# A nanobody against a bacterial VOC family protein

The surface this nanobody covers is a stretch of beta strands and neighboring loops, where histidines and charged side chains lie among hydrophobic patches. It belongs to a bacterial VOC family protein.

Target sequence: MATNTPVCHFAIHADDCERALAFYRAVFGWRFVAWGPPGFWRIDTGQPGLEGALHGRHEPLSGAGMRGFECSISVADVESTCRSIERHGGQITQPPFLIEGVGRVARFTDPEGNAACAMQYLEDVVPGTFEAEP

Starting nanobody: QVQLQESGGGSVQAGGSLKLSCAASGRTSDIMLMGWFRQAPGQDREFVATIFRSGLTYYADSVKGRFTISRDNAKNTGYLQMNSLKPEDTAVYYCAAILPYDYMFGYLSFYWGQGTQVTVSS

Folding the sequences together gives this model.
């Protein structure tokens, strides 16, 4: 139900996922829901409209691995947003593509080199909605 | 889109070995996780093994120590080495891939291959 461009998602990339889960549960009380295959979790911080993910690293930290939380920003029109990103000194690192049932997502770097995503959700998709725990 | 093509299935006697391959094509630079699932007749599809692009692996308890998953990121190909095969391992084995989109339910970009039959005789 976003009507502006909020941060709607963040991802924690981990070498040892169980260690990361234990930390955030103990320190911040976040709830983790395993979903799909092993090695992937959804994060419920208690904030409506915000969802997280925790999963194994794509790349090692010594190389191109994600440092900090990889955030996604909800936008009304990802194509227009990508053009605006480029006009303002950003680079599109992955053009918009469709995730069926969810929306269209693009990846970019800002002029400072920080990586993030722009996400145009399908009209009837509400971020941060969790199914009942199994 | 990503397309997955399995190969390497077949028939072996108990105690034997097989190596499955899964070649990915299309938008393969985004594949975070490759994996193998299997389905025996009359049963639900079950998890076998997964491997992240970083090399982090997970295995079902029933295959730990006997199966080894690996991937060659340059060739966009995943492998499942299956040793010490048992009749209970008989199933259609499916390759799977997940694109890692940080705002999703984990398997929303989940792609499947067509499956390859593995048959283990007593």
């Amino acid at each position: 139900m976003a009507t502006n461009t909020p941060v709607c998602h963040f991802a924690i990339h981990a070498d040892d996922c169980e260690r990361a889960l234990a930390f955030y549960r103990a320190v911040f009380g976040w709830r983790f829901v395993a979903w799909g295959p092993p090695g992937f979790w959804r994060i419920d911080t208690g904030q409506p409209g915000l969802e997280g993910a925790l999963h194994g690293r794509h790349e090692p930290l010594s190389g191109a691995g994600m440092r900090g939380f990889e955030c996604s920003i909800s936008v009304a029109d990802v194509e227009s947003t990508c053009r605006s990103i480029e006009r303002h000194g950003g680079q599109i690192t992955q053009p918009p593509f469709l995730i069926e049932g969810v929306g269209r997502v693009a990846r970019f770097t800002d002029p400072e080199g920080n990586a993030a995503c722009a996400m145009q959700y399908l009209e009837d998709v509400v971020p941060g909605t969790f199914e009942a725990e199994p | 889109q990503v397309q997955l093509q399995e190969s390497g299935g077949g028939s072996v006697q108990a105690g034997g070995s097989l190596k499955l391959s899964c070649a990915a094509s299309g938008r393969t630079s985004d594949i975070m996780l490759m994996g193998w699932f299997r389905q025996a007749p009359g049963q639900d599809r079950e998890f076998v093994a997964t491997i992240f692009r970083s090399g982090l692996t997970y295995y079902a308890d029933s295959v730990k120590g006997r199966f080894t998953i690996s991937r060659d990121n340059a060739k966009n190909t995943g492998y499942l080495q299956m040793n010490s095969l048992k009749p209970e391992d008989t199933a259609v084995y499916y390759c799977a891939a997940i694109l890692p989109y940080d705002y999703m339910f984990g398997y929303l970009s989940f792609y499947w291959g067509q499956g390859t039959q593995v048959t283990v005789s007593s």

All structures and binding effects described here are computed, not measured. Residues are numbered sequentially along each chain, without an antibody numbering scheme. Substitutions are always in the binder, whose binding loops are CDR1, CDR2 and CDR3.

## Trial 1: M32S, P100Y, M104E

This trio is predicted to boost binding and becomes the best design so far. The pose shifts. In CDR3, Y100 keeps proline's contact with target H58, reaches H13 and hydrogen-bonds to E70, while E104 trades target V102 for a salt bridge with R107. In CDR1, S32 keeps target H58 but leaves F40. The new polar pairings plausibly help, though no substitution is tested alone.

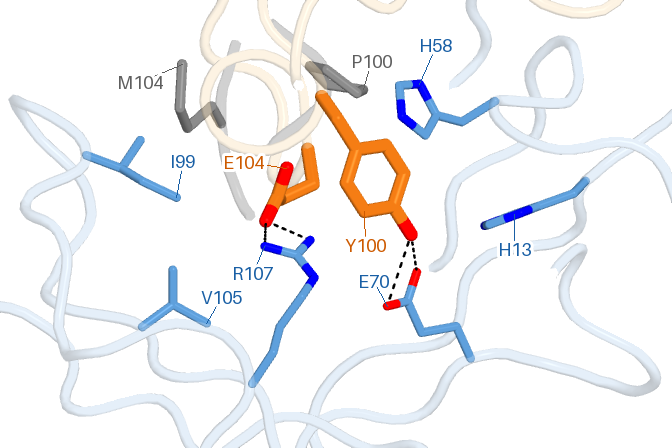
M104E and P100Y near target H13, E70 and R107, with the old binder laid onto the new pose, old side chains gray, new ones orange and target residues blue. Each close-up shows one of several predicted models, with close polar atoms joined by dashes; the discussion ignores those that don't recur across predictions.

## Trial 2: F52W

F52W underperforms badly in silico and is dropped. In CDR2, F52 lies against target G39, F40, H55 and G56. The tryptophan variant cannot be placed reliably, so contacts offer no explanation.

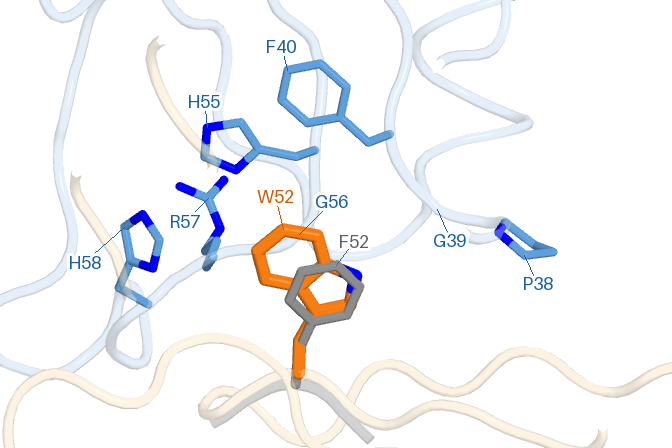
F52W beside target G39, F40, H55 and G56.

## Trial 3: Y107R

Predicted binding is about unchanged with Y107R, so tyrosine stays. This CDR3 side chain moves from target I99 and E100 to V102, apparently an even trade.

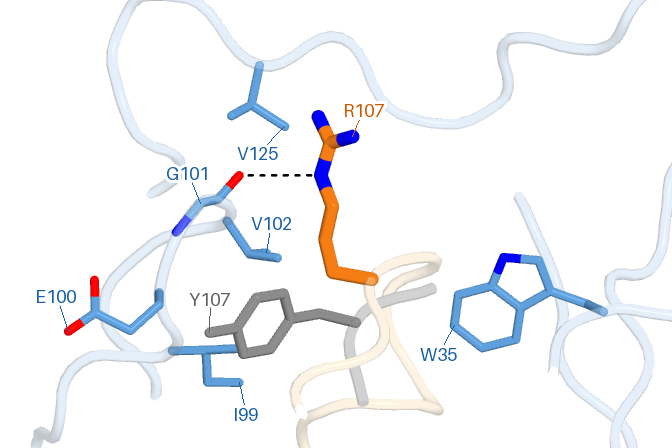
Y107R near target I99, E100 and V102.

## Trial 4: D102F, Y107V, L108I

These CDR3 substitutions are predicted to stabilize the complex and are carried forward. F102 adds target I99 to aspartate's contact with F97, and V107 exchanges target E100 for V102. I108 retains target W35, G36 and P37 and adds F40. Together they probably suit these nonpolar patches better.

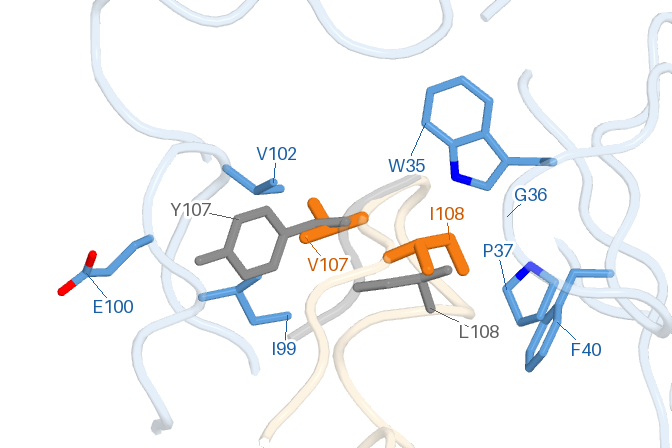
L108I and Y107V near target W35, F40, I99 and V102.

## Trial 5: F52W

On this background, F52W gives a poorer predicted binder and is set aside. Both rings touch target G39 and G56, but tryptophan contacts H55 in place of F40. That exchange does not obviously explain the decline.

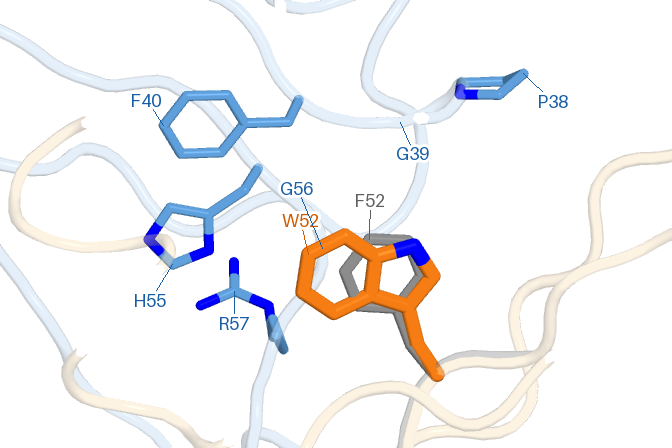
F52W among target G39, F40, H55 and G56.

## Trial 6: Y101K

Y101K outperforms the best design so far in silico and is kept. In CDR3, tyrosine hydrogen-bonds to target Q94 and touches F97, I99 and R107. Lysine retains F97, reaches C117 and forms a salt bridge with E70. Its carbon chain can rest on nonpolar surface while its charged tip meets the acid, a likely source of the gain.

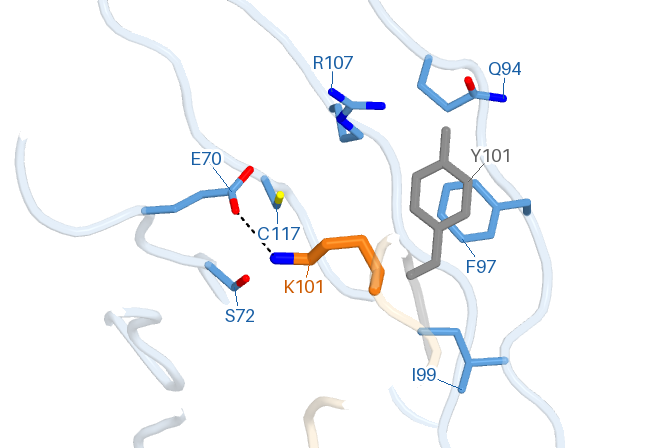
Y101K near target E70, Q94, F97 and C117.

## Trial 7: S32D, E104M, V107Y

This combination is expected to hurt substantially and is discarded. D32 preserves the hydrogen bond to target H58, and Y107 returns to I99 and E100. E104, now lying against target H9, A53 and H55, hydrogen-bonds to H55, which methionine does not. The K101 salt bridge also disappears. These losses may outweigh any relief from removing an acid near target E70.

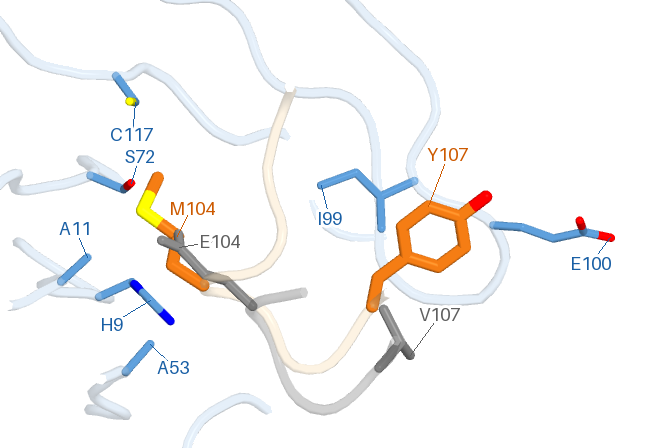
E104M and V107Y near target H9, A53, I99 and E100.

## Trial 8: Y100P, E104M, V107Y

Restoring these starting residues is predicted to diminish binding sharply, so none is kept. P100 touches only target H58, M104 moves to target R107, and Y107 meets I99. The hydrogen bonds from Y100 and E104 are gone, as is the K101 salt bridge, suggesting that this polar network matters.

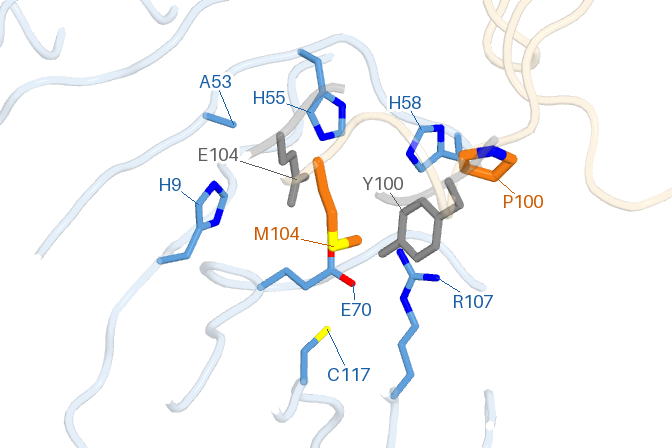
E104M and Y100P near target H55, H58, E70 and R107.

## Trial 9: L33V, Y100L, F102E

The variant is a poorer predicted binder and is not adopted. In CDR1, the shorter V33 loses target F40. L100 keeps target H58 but lacks tyrosine's reach to H13 and R107 and its hydroxyl for E70. E102 shifts from target F97 to I99. Any of these could contribute.

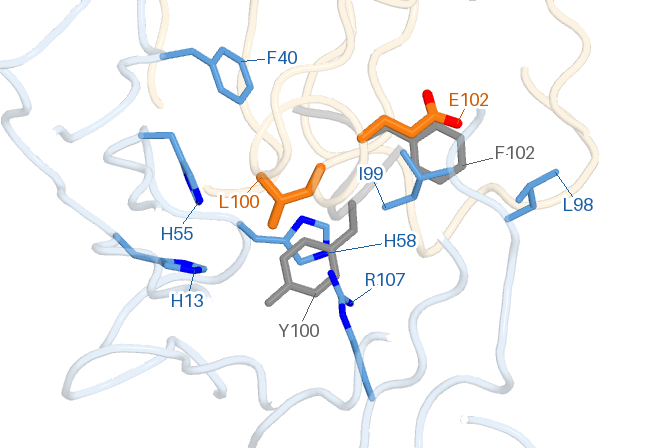
Y100L and F102E near target H13, H58, I99 and R107.

## Trial 10: L33F, F52W, G106Y

Together, these substitutions are predicted to destabilize the complex severely and are dropped. Beforehand, L33 and F52 both touch target F40, while G106 in CDR3 only grazes W35, R42 and E51. Enlarging all three may crowd the interface, but no dependable pose emerges to check.

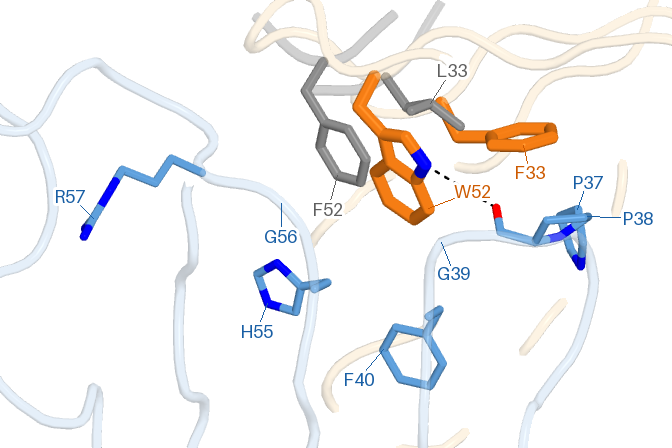
F52W and L33F around target G39, F40 and H55.

## Trial 11: S32Y, S54W, Y100R

This set underperforms by a wide margin in silico and is rejected. The original S32, S54 and Y100 all engage the target loop carrying R57 and H58. Bulky rings may not fit where the serines sit, although the variant's placement is too uncertain to tell.

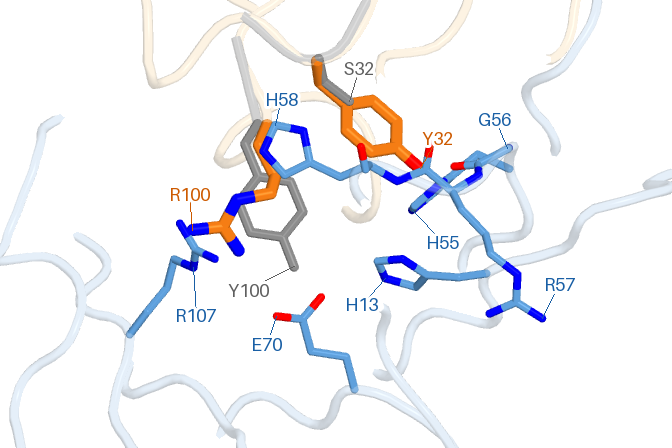
Y100R and S32Y near target H13, H58 and E70, with the variant laid onto the earlier design's pose.

## Trial 12: R53T

R53T is expected to hurt greatly, so this CDR2 arginine stays. Threonine still touches target H58 but, being short and uncharged, loses the salt bridge with E59. That charge pair is the likeliest explanation.

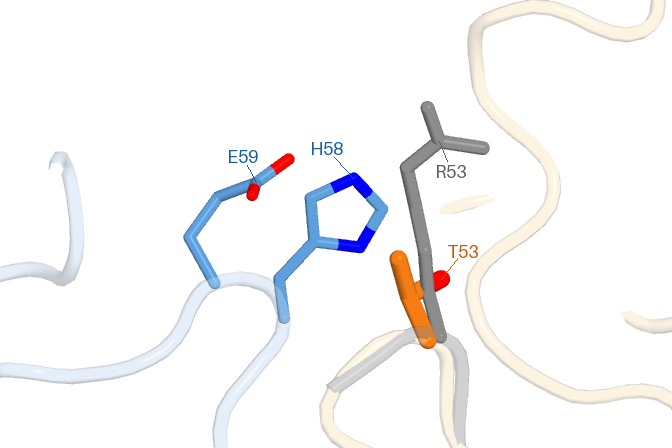
R53T beside target H58 and E59.

## Trial 13: K101L, F105T, V107Y

A much poorer predicted binder results, and the best design so far stands. L101 keeps target F97 but cannot pair with E70. In CDR3, T105 retains target I99, V102 and M119 while losing phenylalanine's contacts with H9 and S72. Y107 adds target I99. The lost charge and ring are both plausible causes.

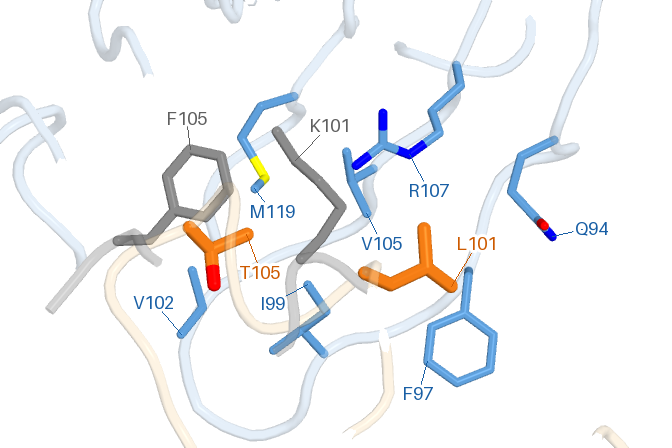
F105T and K101L near target F97, I99, V102 and M119.

## Trial 14: F52W

Here F52W is predicted to boost binding and is carried forward. Tryptophan touches target F40, H55 and G56 but leaves G39, and framework residues F37 and F47 gain contact with target P37. Only Y101K separates this background from that of trial 5, so the ring's value may depend on how CDR3 seats the binder. The mixed results warrant caution.

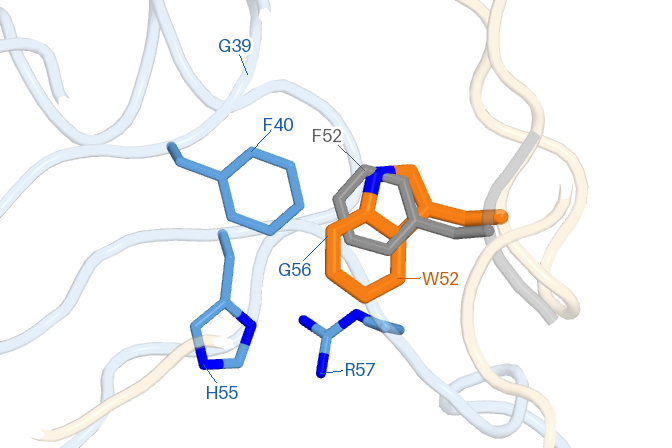
F52W next to target F40, H55 and G56.

## Trial 15: S54K

S54K is predicted to diminish binding steeply and is discarded. This CDR2 serine hydrogen-bonds to the backbone of target R57. A long, positive lysine may fit poorly so close to that arginine, but the model gives no trustworthy pose.

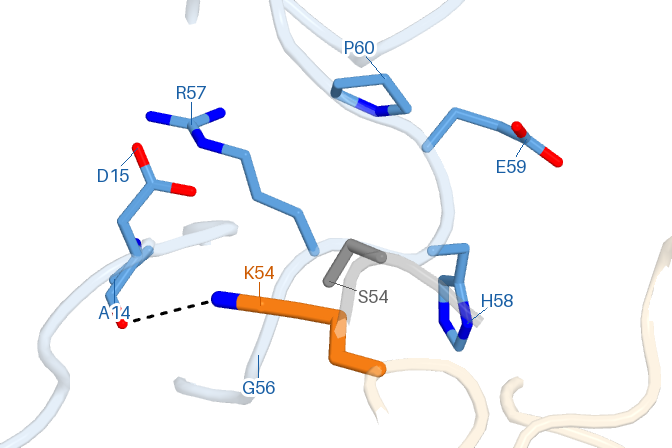
S54K near target D15, R57 and H58.

## Trial 16: L56G

L56G underperforms heavily in silico, and leucine is retained. Glycine loses the CDR2 contact with target D15, and the framework contacts with P37 and the K101 salt bridge vanish too. Such distant effects suggest that leucine helps position the whole binder.

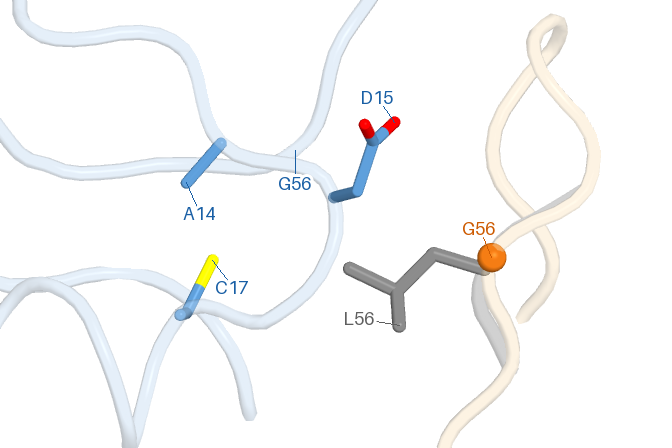
L56G near target D15 and C17.

## Trial 17: Y58F, F102Q, V107R

These substitutions leave predicted binding essentially level and are not kept. In CDR2, F58 covers target P38 and G39 as tyrosine does, and Q102 still touches target F97. Binder R107 adds target I99 and a hydrogen bond to the E100 backbone. These positions seem tolerant, though opposing effects could cancel.

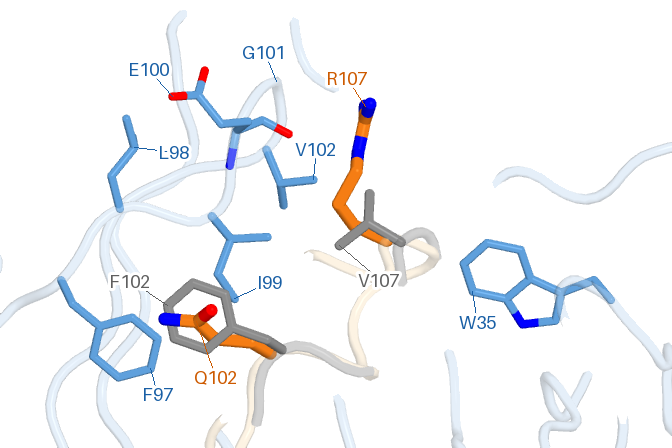
V107R and F102Q near target F97, I99, E100 and V102.

## Trial 18: R53N, F102Y, G106R

This trio is predicted to destabilize the complex markedly and is dropped. It removes the arginine paired with target E59, adds a hydroxyl to the ring beside F97, and replaces a glycine whose backbone hydrogen-bonds to E51. Without a credible pose the cause is unclear, though the result agrees with R53T.

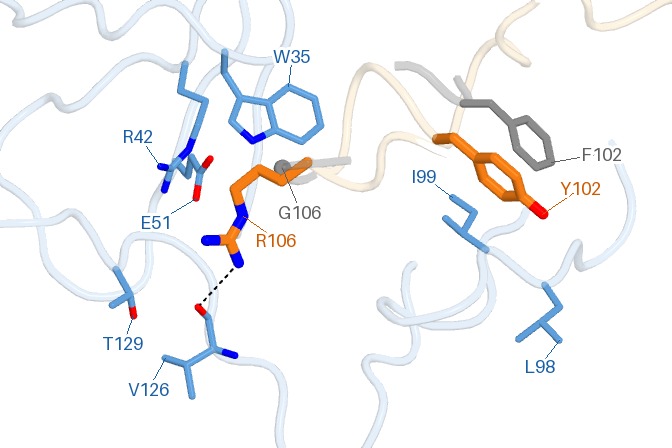
G106R and F102Y near target W35, R42, E51 and I99.

## What the predictions favor

The best design overall comes from trial 14 and carries M32S, F52W, P100Y, Y101K, D102F, M104E, Y107V and L108I. It is a far better predicted binder than the start, with moderate confidence in its modelled interface.

Final nanobody: QVQLQESGGGSVQAGGSLKLSCAASGRTSDISLMGWFRQAPGQDREFVATIWRSGLTYYADSVKGRFTISRDNAKNTGYLQMNSLKPEDTAVYYCAAILYKFYEFGVISFYWGQGTQVTVSS

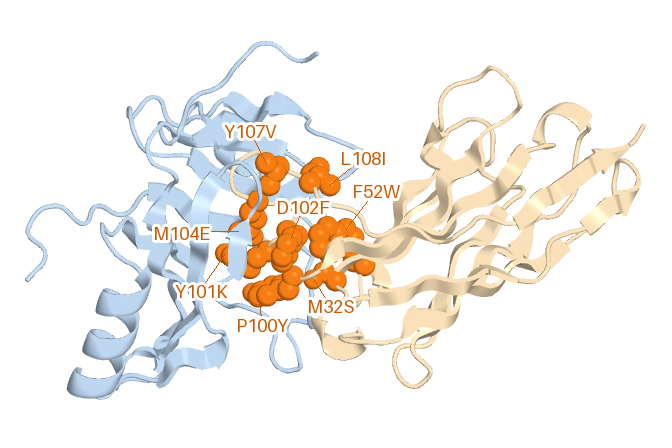
The final complex, with the target pale blue, the binder pale orange and side chains that differ from the start as orange spheres.

The predictions favor positive side chains facing the target's acids: binder R53 for E59 and binder K101 for E70. They also favor small S54 against the target R57 backbone and leucine at 56 beside target D15. Each is supported by a single-substitution trial. Tryptophan at 52, against target F40 and H55, is favored only in the background containing K101.

Evidence from combined substitutions is less direct. It points to binder Y100 and E104 for hydrogen bonds to target E70 and H55, aromatic F105 against target H9, I99 and M119, and hydrophobic L33 and I108 around target F40. Binder positions 58, 102 and 107 appear more flexible.

The changes to avoid are those that break either salt bridge, strip the side chain from position 56 or enlarge S54. Bulky replacements for binder S32 and G106 also look risky, although they appear only alongside other substitutions.